# Side-chain swaps in a minibinder against the chaperone Skp

The target is the bacterial chaperone protein Skp.

Target sequence: MVVAAVTTAGGGPVGATLVVGYVDMQRALDAHPKKASSEEALNQFARAKAAELRRLAQNKSPAEQANLARRTQEEILKRRAELLSALDKDIRAAVERVAKRAGVSVVLDRTVVLYGGVDLTDQVVQELQGR

Starting binder sequence: SEEDLSEEEKEVVSILEILFKKLIKIAKSVNYGDDSGAKFFFPNLEILLLLLELVTKDSKKLKDNSTVQYIKKQLEKLSKKSSDKYIKLIFDKD

Predicted starting complex, target first:
């Protein structure tokens, strides 16, 4: 495992011991308070786009129908990427806040940790849930 | 199929292939044991099934095309088995 330590002029103490933490990112995602609502919003959006495709594809050539379907899928995939990115951004922000409070210098995903480190997962989950 | 396709028909087949490959990627990304992928997979499956229905109903060349037939057979398996084993594989259903 390779960990890059970053020390900024205003961000870290000179000569401080590097403290390594880790987070179970999947567990943080599963505990995110907006996960269920984001999934439901995505499903609702995707179902609406499929219904729209059925309407727009009436009286169109096969090539026009295919291009409409492609664009519809692209819109749905783009929306999913936006929603997942928003959840990931929230999780990373929570990780940063927890790490700063815990004096942790760098945080790894639990999946790359063989031994040691400070487990921040519970604190990140509490942070995401407003506790 | 071995039958010559028009440029428009080639475009349709190419788009079907693109949609199918993306659907398979969605199916593979959902194997982490929660319900989120199932809800996202089905609208995307519906779009591809709808497209297949629309483009093959009046075109025997597209209906009989080997690539179109392959995609259709794969989607029928997914659609029918979506309440059975494949949904468990994709979405940890039940």
């Amino acid at each position: 495992m390779v960990v890059a330590a970053v020390t900024t002029a205003g961000g870290g103490p000179v000569g401080a011991t590097l403290v390594v933490g880790y987070v179970d990112m999947q567990r943080a995602l599963d505990a995110h308070p907006k996960k269920a609502s984001s999934e439901e919003a995505l499903n609702q959006f995707a179902r609406a786009k499929a219904a729209e495709l059925r309407r727009l594809a009436q009286n169109k050539s096969p090539a026009e129908q295919a291009n409409l379907a492609r664009r519809t899928q692209e819109e749905i995939l783009k929306r999913r990427a936006e929603l997942l990115s928003a959840l990931d951004k929230d999780i990373r922000a929570a990780v940063e806040r927890v790490a700063k409070r815990a004096g942790v210098s760098v945080v790894l995903d639990r999946t790359v940790v063989l031994y040691g480190g400070v487990d921040l997962t519970d604190q990140v989950v509490q942070e995401l849930q407003g506790r | 199929s071995e039958e010559d396709l028009s440029e428009e028909e080639k475009e349709v087949v190419s788009i079907l292939e693109i949609l199918f490959k993306k659907l398979i990627k969605i199916a593979k990304s959902v194997n982490y044991g929660d319900d989120s992928g199932a809800k996202f997979f089905f609208p995307n499956l519906e779009i591809l099934l709808l497209l297949l229905e629309l483009v093959t109903k009046d075109s025997k060349k597209l209906k009989d095309n080997s690539t179109v037939q392959y995609i259709k057979k794969q989607l029928e398996k997914l659609s029918k088995k979506s309440s059975d084993k494949y949904i468990k594989l994709i979405f940890d259903k039940d």

All structures and binding effects described here are computed predictions, and none has been measured.

## 1. F40N

The loop swap F40N scores below the starting design, which remains the running best. The binder's Phe40 lies against the target's Leu42, Ile76 and Arg80, whereas Asn40 only brushes the target's Lys35, Glu39 and Arg80, and the binder shifts position. In this setting, the small amide apparently gives up the ring's hydrophobic contact without finding a polar partner.

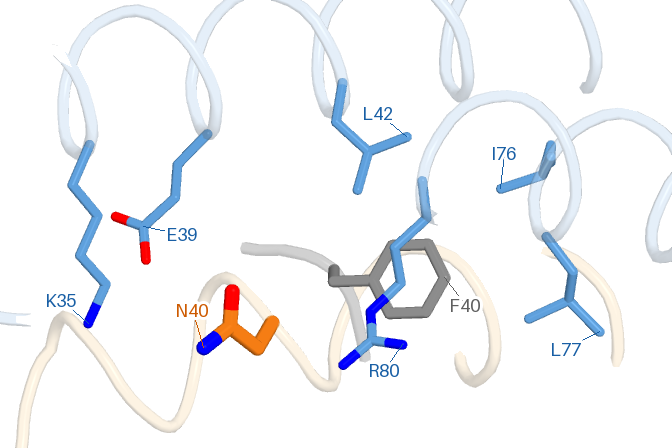
F40N near the target's Leu42, Ile76 and Arg80, with the old side chain in gray, the new one in orange and target residues in blue. Only one of the repeated predictions is pictured each time, with dashes for its possible hydrogen bonds; the text counts only contacts that most of the models share.

## 2. S29N

With S29N, also in the loop, predicted affinity is essentially unchanged, and the swap is not kept. The binder's Ser29 only grazes the target's Arg80, and Asn29 has no persistent partner, so there seems to be little at stake.

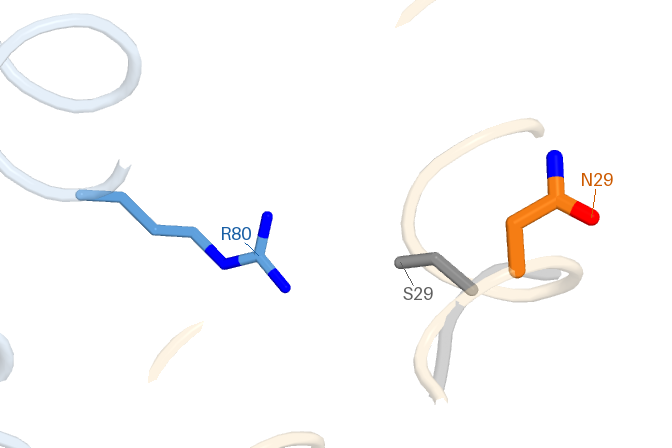
S29N beside the target's Arg80.

## 3. L54M

L54M, in the second helix, scores level with the running best and is set aside. The binder's Leu54 rests on the target's Gln65, and the longer Met54 also reaches the target's Leu53 and Ala57. Nearby, however, the binder's Leu51 loses Gln65, so contact may simply be redistributed.

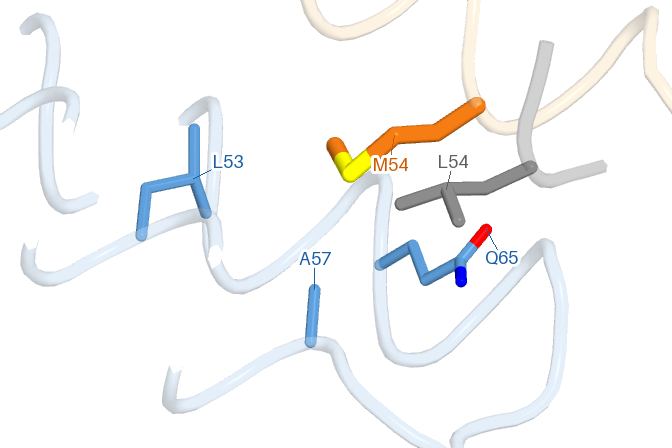
L54M with the target's Leu53, Ala57 and Gln65.

## 4. V12P

Predicted affinity decreases with V12P, and the swap is discarded. The binder's Val12, in the first helix, sits against the target's Pro62 and Ala63; with proline there, no reliable binding arrangement emerges. Proline lacks the backbone amide hydrogen that helical bonding requires, so it may distort this part of the binder.

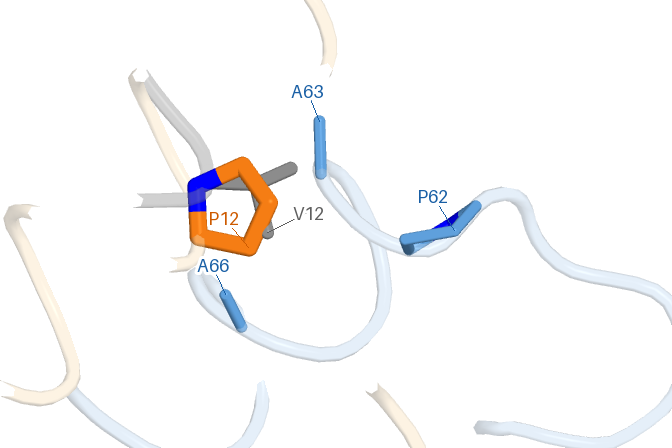
V12P with the target's Pro62, Ala63 and Ala66.

## 5. L19M

The first-helix swap L19M scores far above the starting design and becomes the running best. Like the leucine before it, the binder's Met19 contacts the target's Ala69, Arg70 and Gln73, with a backbone hydrogen bond to Gln73. Elsewhere, the binder's Phe40 gains a backbone hydrogen bond to the target's Arg80. Flexible, unbranched methionine may fit the same surface more comfortably, but the contacts alone do not explain so large a gain.

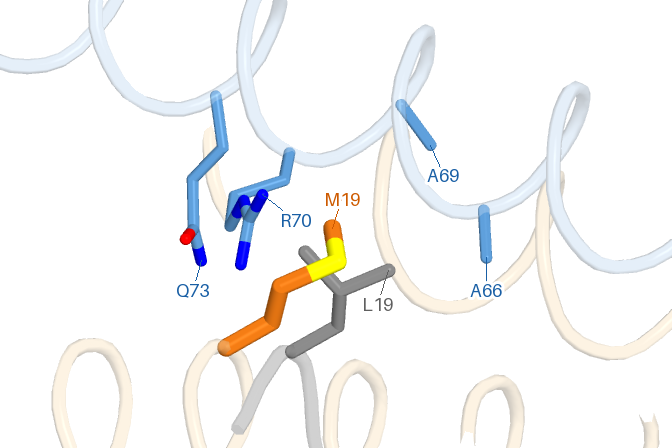
L19M with the target's Ala69, Arg70 and Gln73.

## 6. E46D and L51R

Together, the second-helix swaps E46D and L51R score far below the running best, and neither is kept. The binder's Glu46 has no stable contact in the running best, while its Leu51 covers the target's Ala66 and Ala69. The variant cannot be placed on the target with confidence. A long, charged arginine seems ill suited to an alanine patch, but aspartate also favors helices less than glutamate does, and either could contribute.

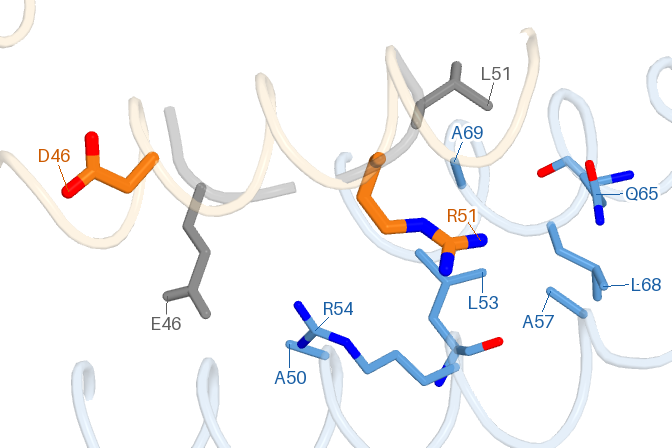
L51R and E46D, laid onto the earlier design's pose, with the target's Ala50, Arg54, Gln65 and Ala69.

## 7. G33T and S36G

Predicted affinity increases with the loop swaps G33T and S36G, and both enter the running best. The binder's Gly33 has no regular partner, whereas Thr33 lightly touches the target's Arg92. The binder's Ser36, by now hydrogen-bonded to the target's Gln26 and Asp30, gives way to a glycine that skims the target's Leu29, Arg80 and Leu84.

These faint contacts hardly account for the gain. Glycine may let the loop settle differently, and the binder's second helix picks up contact with the target's Ala50 and Gln65, but neither swap can be credited alone.

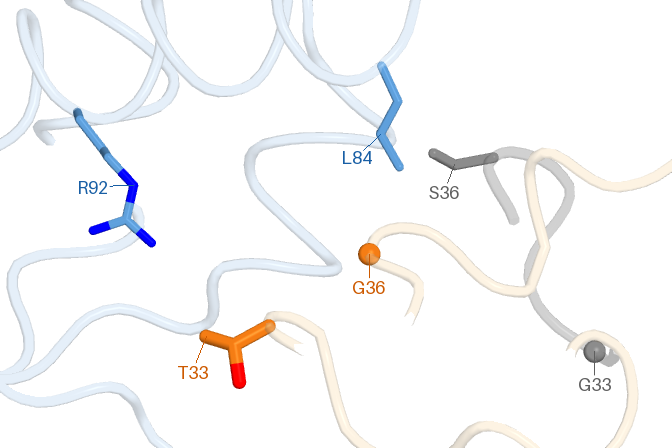
S36G and G33T with the target's Leu84 and Arg92, the old binder laid onto the new pose.

## 8. I15F and E46Q

Combining I15F in the first helix with E46Q in the second brings a large decrease in predicted affinity, so both are dropped. The binder's Phe15 meets the same target residues as Ile15: Ala66, Asn67 and Arg70. Its Gln46 loses the contact that Glu46 now makes with the target's Ala50, and its Glu11 no longer hydrogen-bonds to the target's Asn67. The bulky ring may disturb that neighboring bond, although the two swaps cannot be separated.

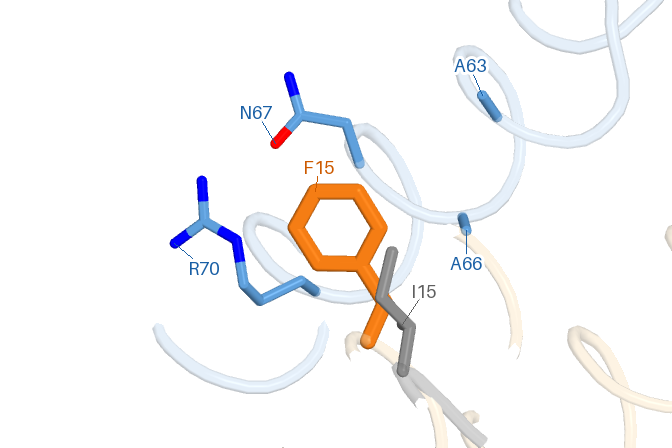
I15F with the target's Ala66, Asn67 and Arg70.

## 9. V12I

V12I leaves predicted affinity about where it was and is not carried forward. The binder's Ile12 sits on the target's Pro62 and Ala63 just as Val12 does, although the binder's Glu8 loses a hydrogen bond to the target's Ser61. The site appears to accept a slightly larger branched side chain, which, unlike proline, preserves helical hydrogen bonding.

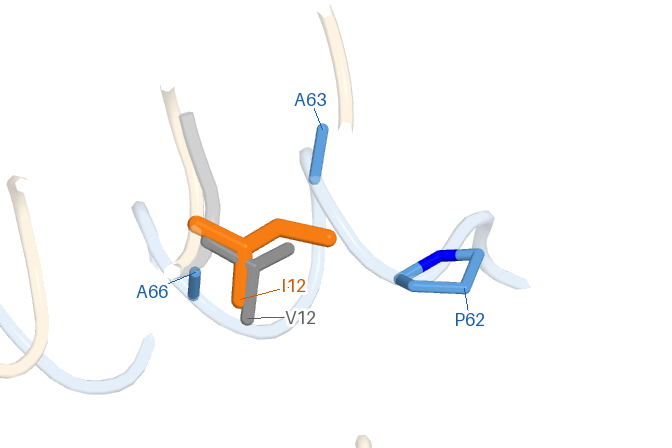
V12I with the target's Pro62, Ala63 and Ala66.

## 10. I47N and E53D

The second-helix pair I47N and E53D scores far below the running best and is rejected. The binder's Ile47 nestles among the target's Ala50, Leu53, Ala69, Thr72 and Ile76. Asn47 retains Thr72 and Ile76 and hydrogen-bonds to the Ala69 backbone, but lets go of Ala50 and Leu53. The binder's Asp53 loses only the slight contact of Glu53 with the target's Arg54. A polar amide in a largely hydrophobic pocket is the likelier cause, though it is not tested alone.

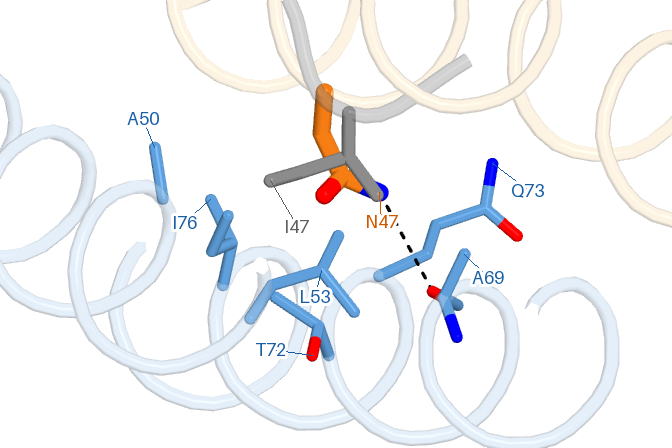
I47N with the target's Ala50, Leu53, Ala69, Thr72 and Ile76.

## 11. K22W and P43N

K22W in the first helix and P43N in the loop together score on a par with the running best, which stands. The binder's Lys22 forms a salt bridge with the target's Glu74 and leans on its Leu77; Trp22 keeps Leu77 and trades the bridge for contact with the target's Gln73. Where the binder's Pro43 has no lasting partner, its new asparagine hydrogen-bonds to the target's Asn43 and touches Ala46. The binder shifts, and its Tyr32 loses the target's Met25, Leu29 and hydrogen bond to Asp88, so gains and losses may cancel.

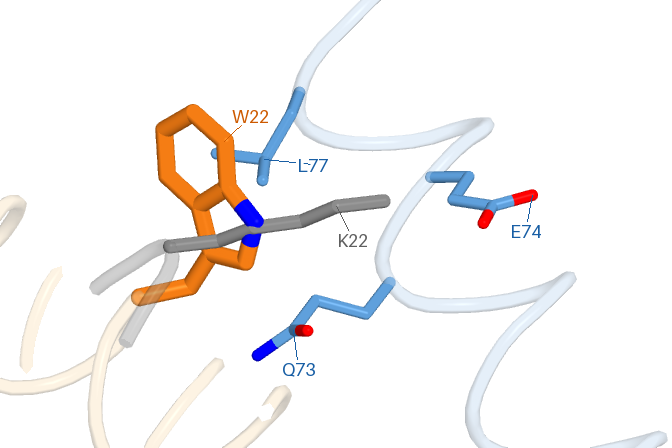
K22W with the target's Gln73, Glu74 and Leu77.

## 12. V55I

Predicted affinity barely moves with V55I, in the second helix, and valine stays. The binder's Val55 rests on the target's Pro62, while Ile55 only grazes Pro62 and the target's Gln65. The binder's Leu51 and Leu54 also lose Gln65, suggesting that the extra bulk buys no closer fit.

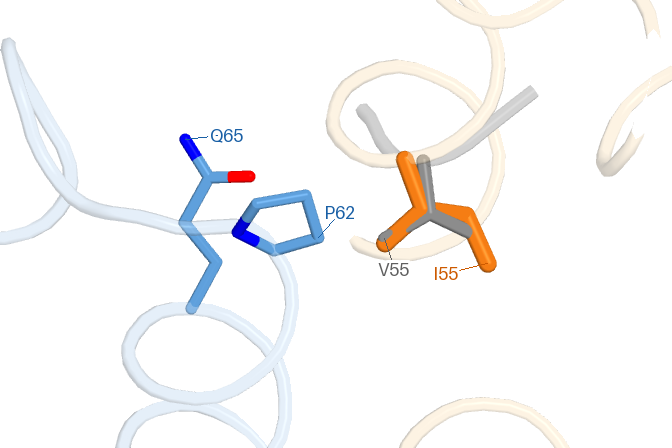
V55I with the target's Pro62 and Gln65.

## 13. E11K

The charge reversal E11K, in the first helix, scores below the running best and is not adopted. The binder's Glu11 hydrogen-bonds to the target's Asn67, whereas Lys11 merely brushes the target's Ala63. Lysine cannot accept a hydrogen bond as a carboxylate does, which plausibly explains the decrease. The binder's Tyr32 also loses contacts, but it does so in trial 11 without a net penalty.

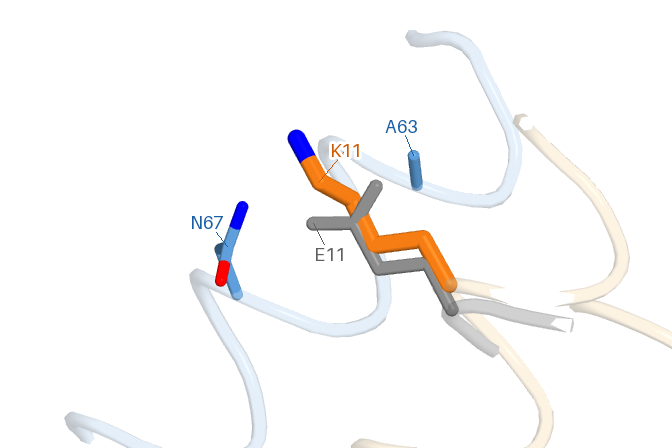
E11K with the target's Ala63 and Asn67.

## 14. P43L

With P43L the design scores about the same, so the loop keeps its proline. The binder's Leu43 reaches the target's Asn43 and Arg47, where Pro43 makes no consistent contact. However, the binder shifts, its Tyr32 leaves the target's Met25 and Leu29, and its Asp34 approaches the like-charged Glu39 of the target. These changes may offset the added contact.

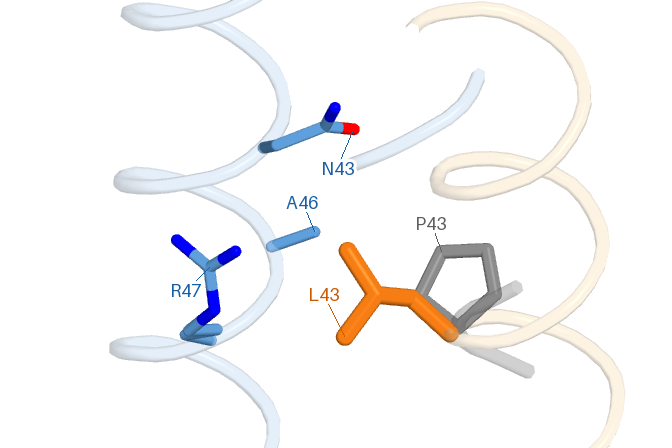
P43L with the target's Asn43, Ala46 and Arg47, the old binder laid onto the new pose.

## 15. E11K and F40L

Pairing E11K with the loop swap F40L decreases predicted affinity, and neither is retained. The binder's Lys11 again forfeits the hydrogen bond to the target's Asn67. Its Phe40 now lies against the target's Lys35, Ser38, Glu39 and Leu84; Leu40 keeps the last two, adds the target's Leu42 and makes a backbone hydrogen bond to Arg80. Since E11K alone is unfavorable, it could explain the result, and leucine evidently does not rescue it.

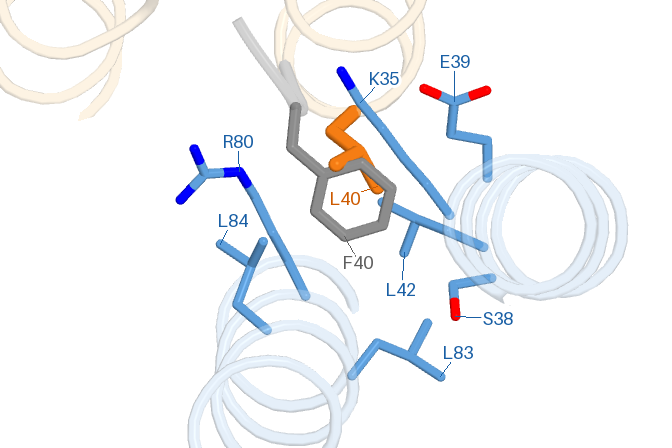
F40L with the target's Glu39, Leu42, Arg80 and Leu84.

## 16. G37F and I47L

A design carrying G37F in the loop and I47L in the second helix scores below the running best and is abandoned. The binder's Gly37 lies lightly against the target's Gln26, Leu29, Arg80 and Leu84, but Phe37 finds no regular partner. The binder's Leu47 touches the target's Thr72 and Gln73, giving up the hold of Ile47 on Ala50, Leu53, Ala69 and Ile76. This pocket may select for shape as well as hydrophobicity, though losing a flexible glycine could also matter.

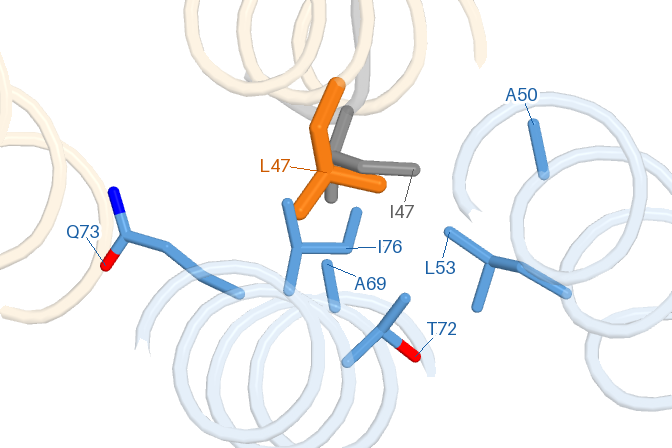
I47L with the target's Ala50, Leu53, Thr72, Gln73 and Ile76.

## 17. F40N

Applied to the current design, F40N increases predicted affinity and joins the running best. In place of the Phe40 contacts with the target's Lys35, Ser38, Glu39 and Leu84, the binder's Asn40 hydrogen-bonds to the target's Gln26 and Asp30, touches Leu29 and bonds through its backbone to Lys35. The binder's neighboring Phe41 also gains contact with Lys35.

The same swap is unfavorable in trial 1, before L19M, G33T and S36G. Those changes have probably repositioned the loop so that the amide can reach polar partners.

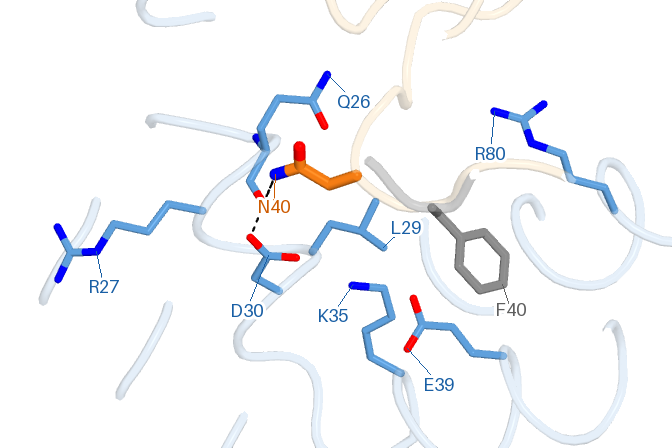
F40N with the target's Gln26, Leu29, Asp30 and Lys35.

## 18. E17S

E17S, in the first helix, makes no appreciable difference to predicted affinity and is left out. Neither Glu17 nor Ser17 of the binder engages the target consistently, which fits a position outside the interface.

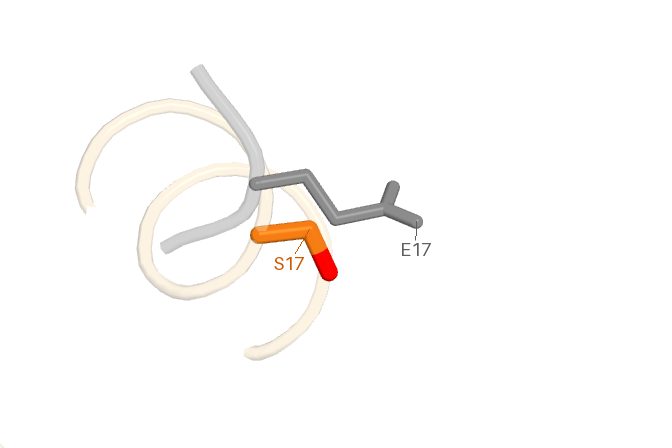
E17S, with no target residue close enough to be drawn.

## What the predictions favor against Skp

The best design overall comes from trial 17 and carries L19M, G33T, S36G and F40N. It scores far above the starting design, with a confidently modelled interface.

Final binder sequence: SEEDLSEEEKEVVSILEIMFKKLIKIAKSVNYTDDGGAKNFFPNLEILLLLLELVTKDSKKLKDNSTVQYIKKQLEKLSKKSSDKYIKLIFDKD

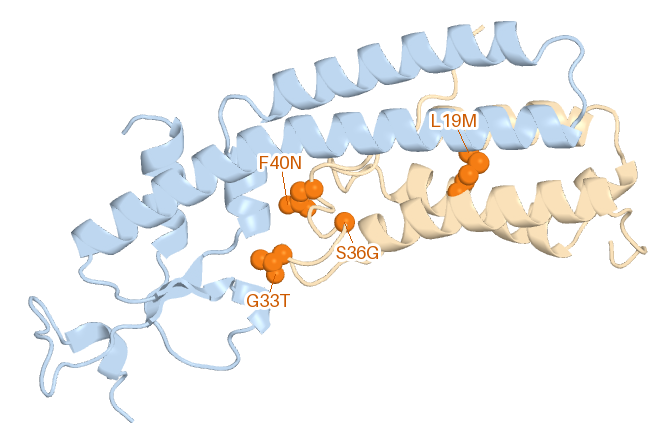
The final complex, with the target in pale blue, the binder in pale orange and side chains that differ from the start as orange spheres.

Along the binder's first helix, the predictions favor a hydrogen-bond acceptor at position 11 facing the target's Asn67, valine or isoleucine at 12 against the target's Pro62, and methionine at 19 against the target's Ala69, Arg70 and Gln73. In the second helix, they favor keeping the binder's Ile47 in its hydrophobic pocket and Leu51 over the target's Ala66 and Ala69, although this evidence comes from paired swaps. Larger hydrophobic residues at binder positions 54 and 55 add nothing evident.

In the loop, the favored combination is Thr33, Gly36 and Asn40, with the amide bonding to the target's Gln26 and Asp30. Beside it, the binder's Phe41, never varied, supplies broad contact with the target's Leu42, Leu83, Leu84 and Leu87.

The binder changes to avoid are proline at 12, lysine at 11 and, less certainly, aromatic bulk at 15 or 37, polar residues at 47 or 51, and leucine at 47. Asparagine at 40 is favored only where the surrounding design brings it within reach of hydrogen-bond partners.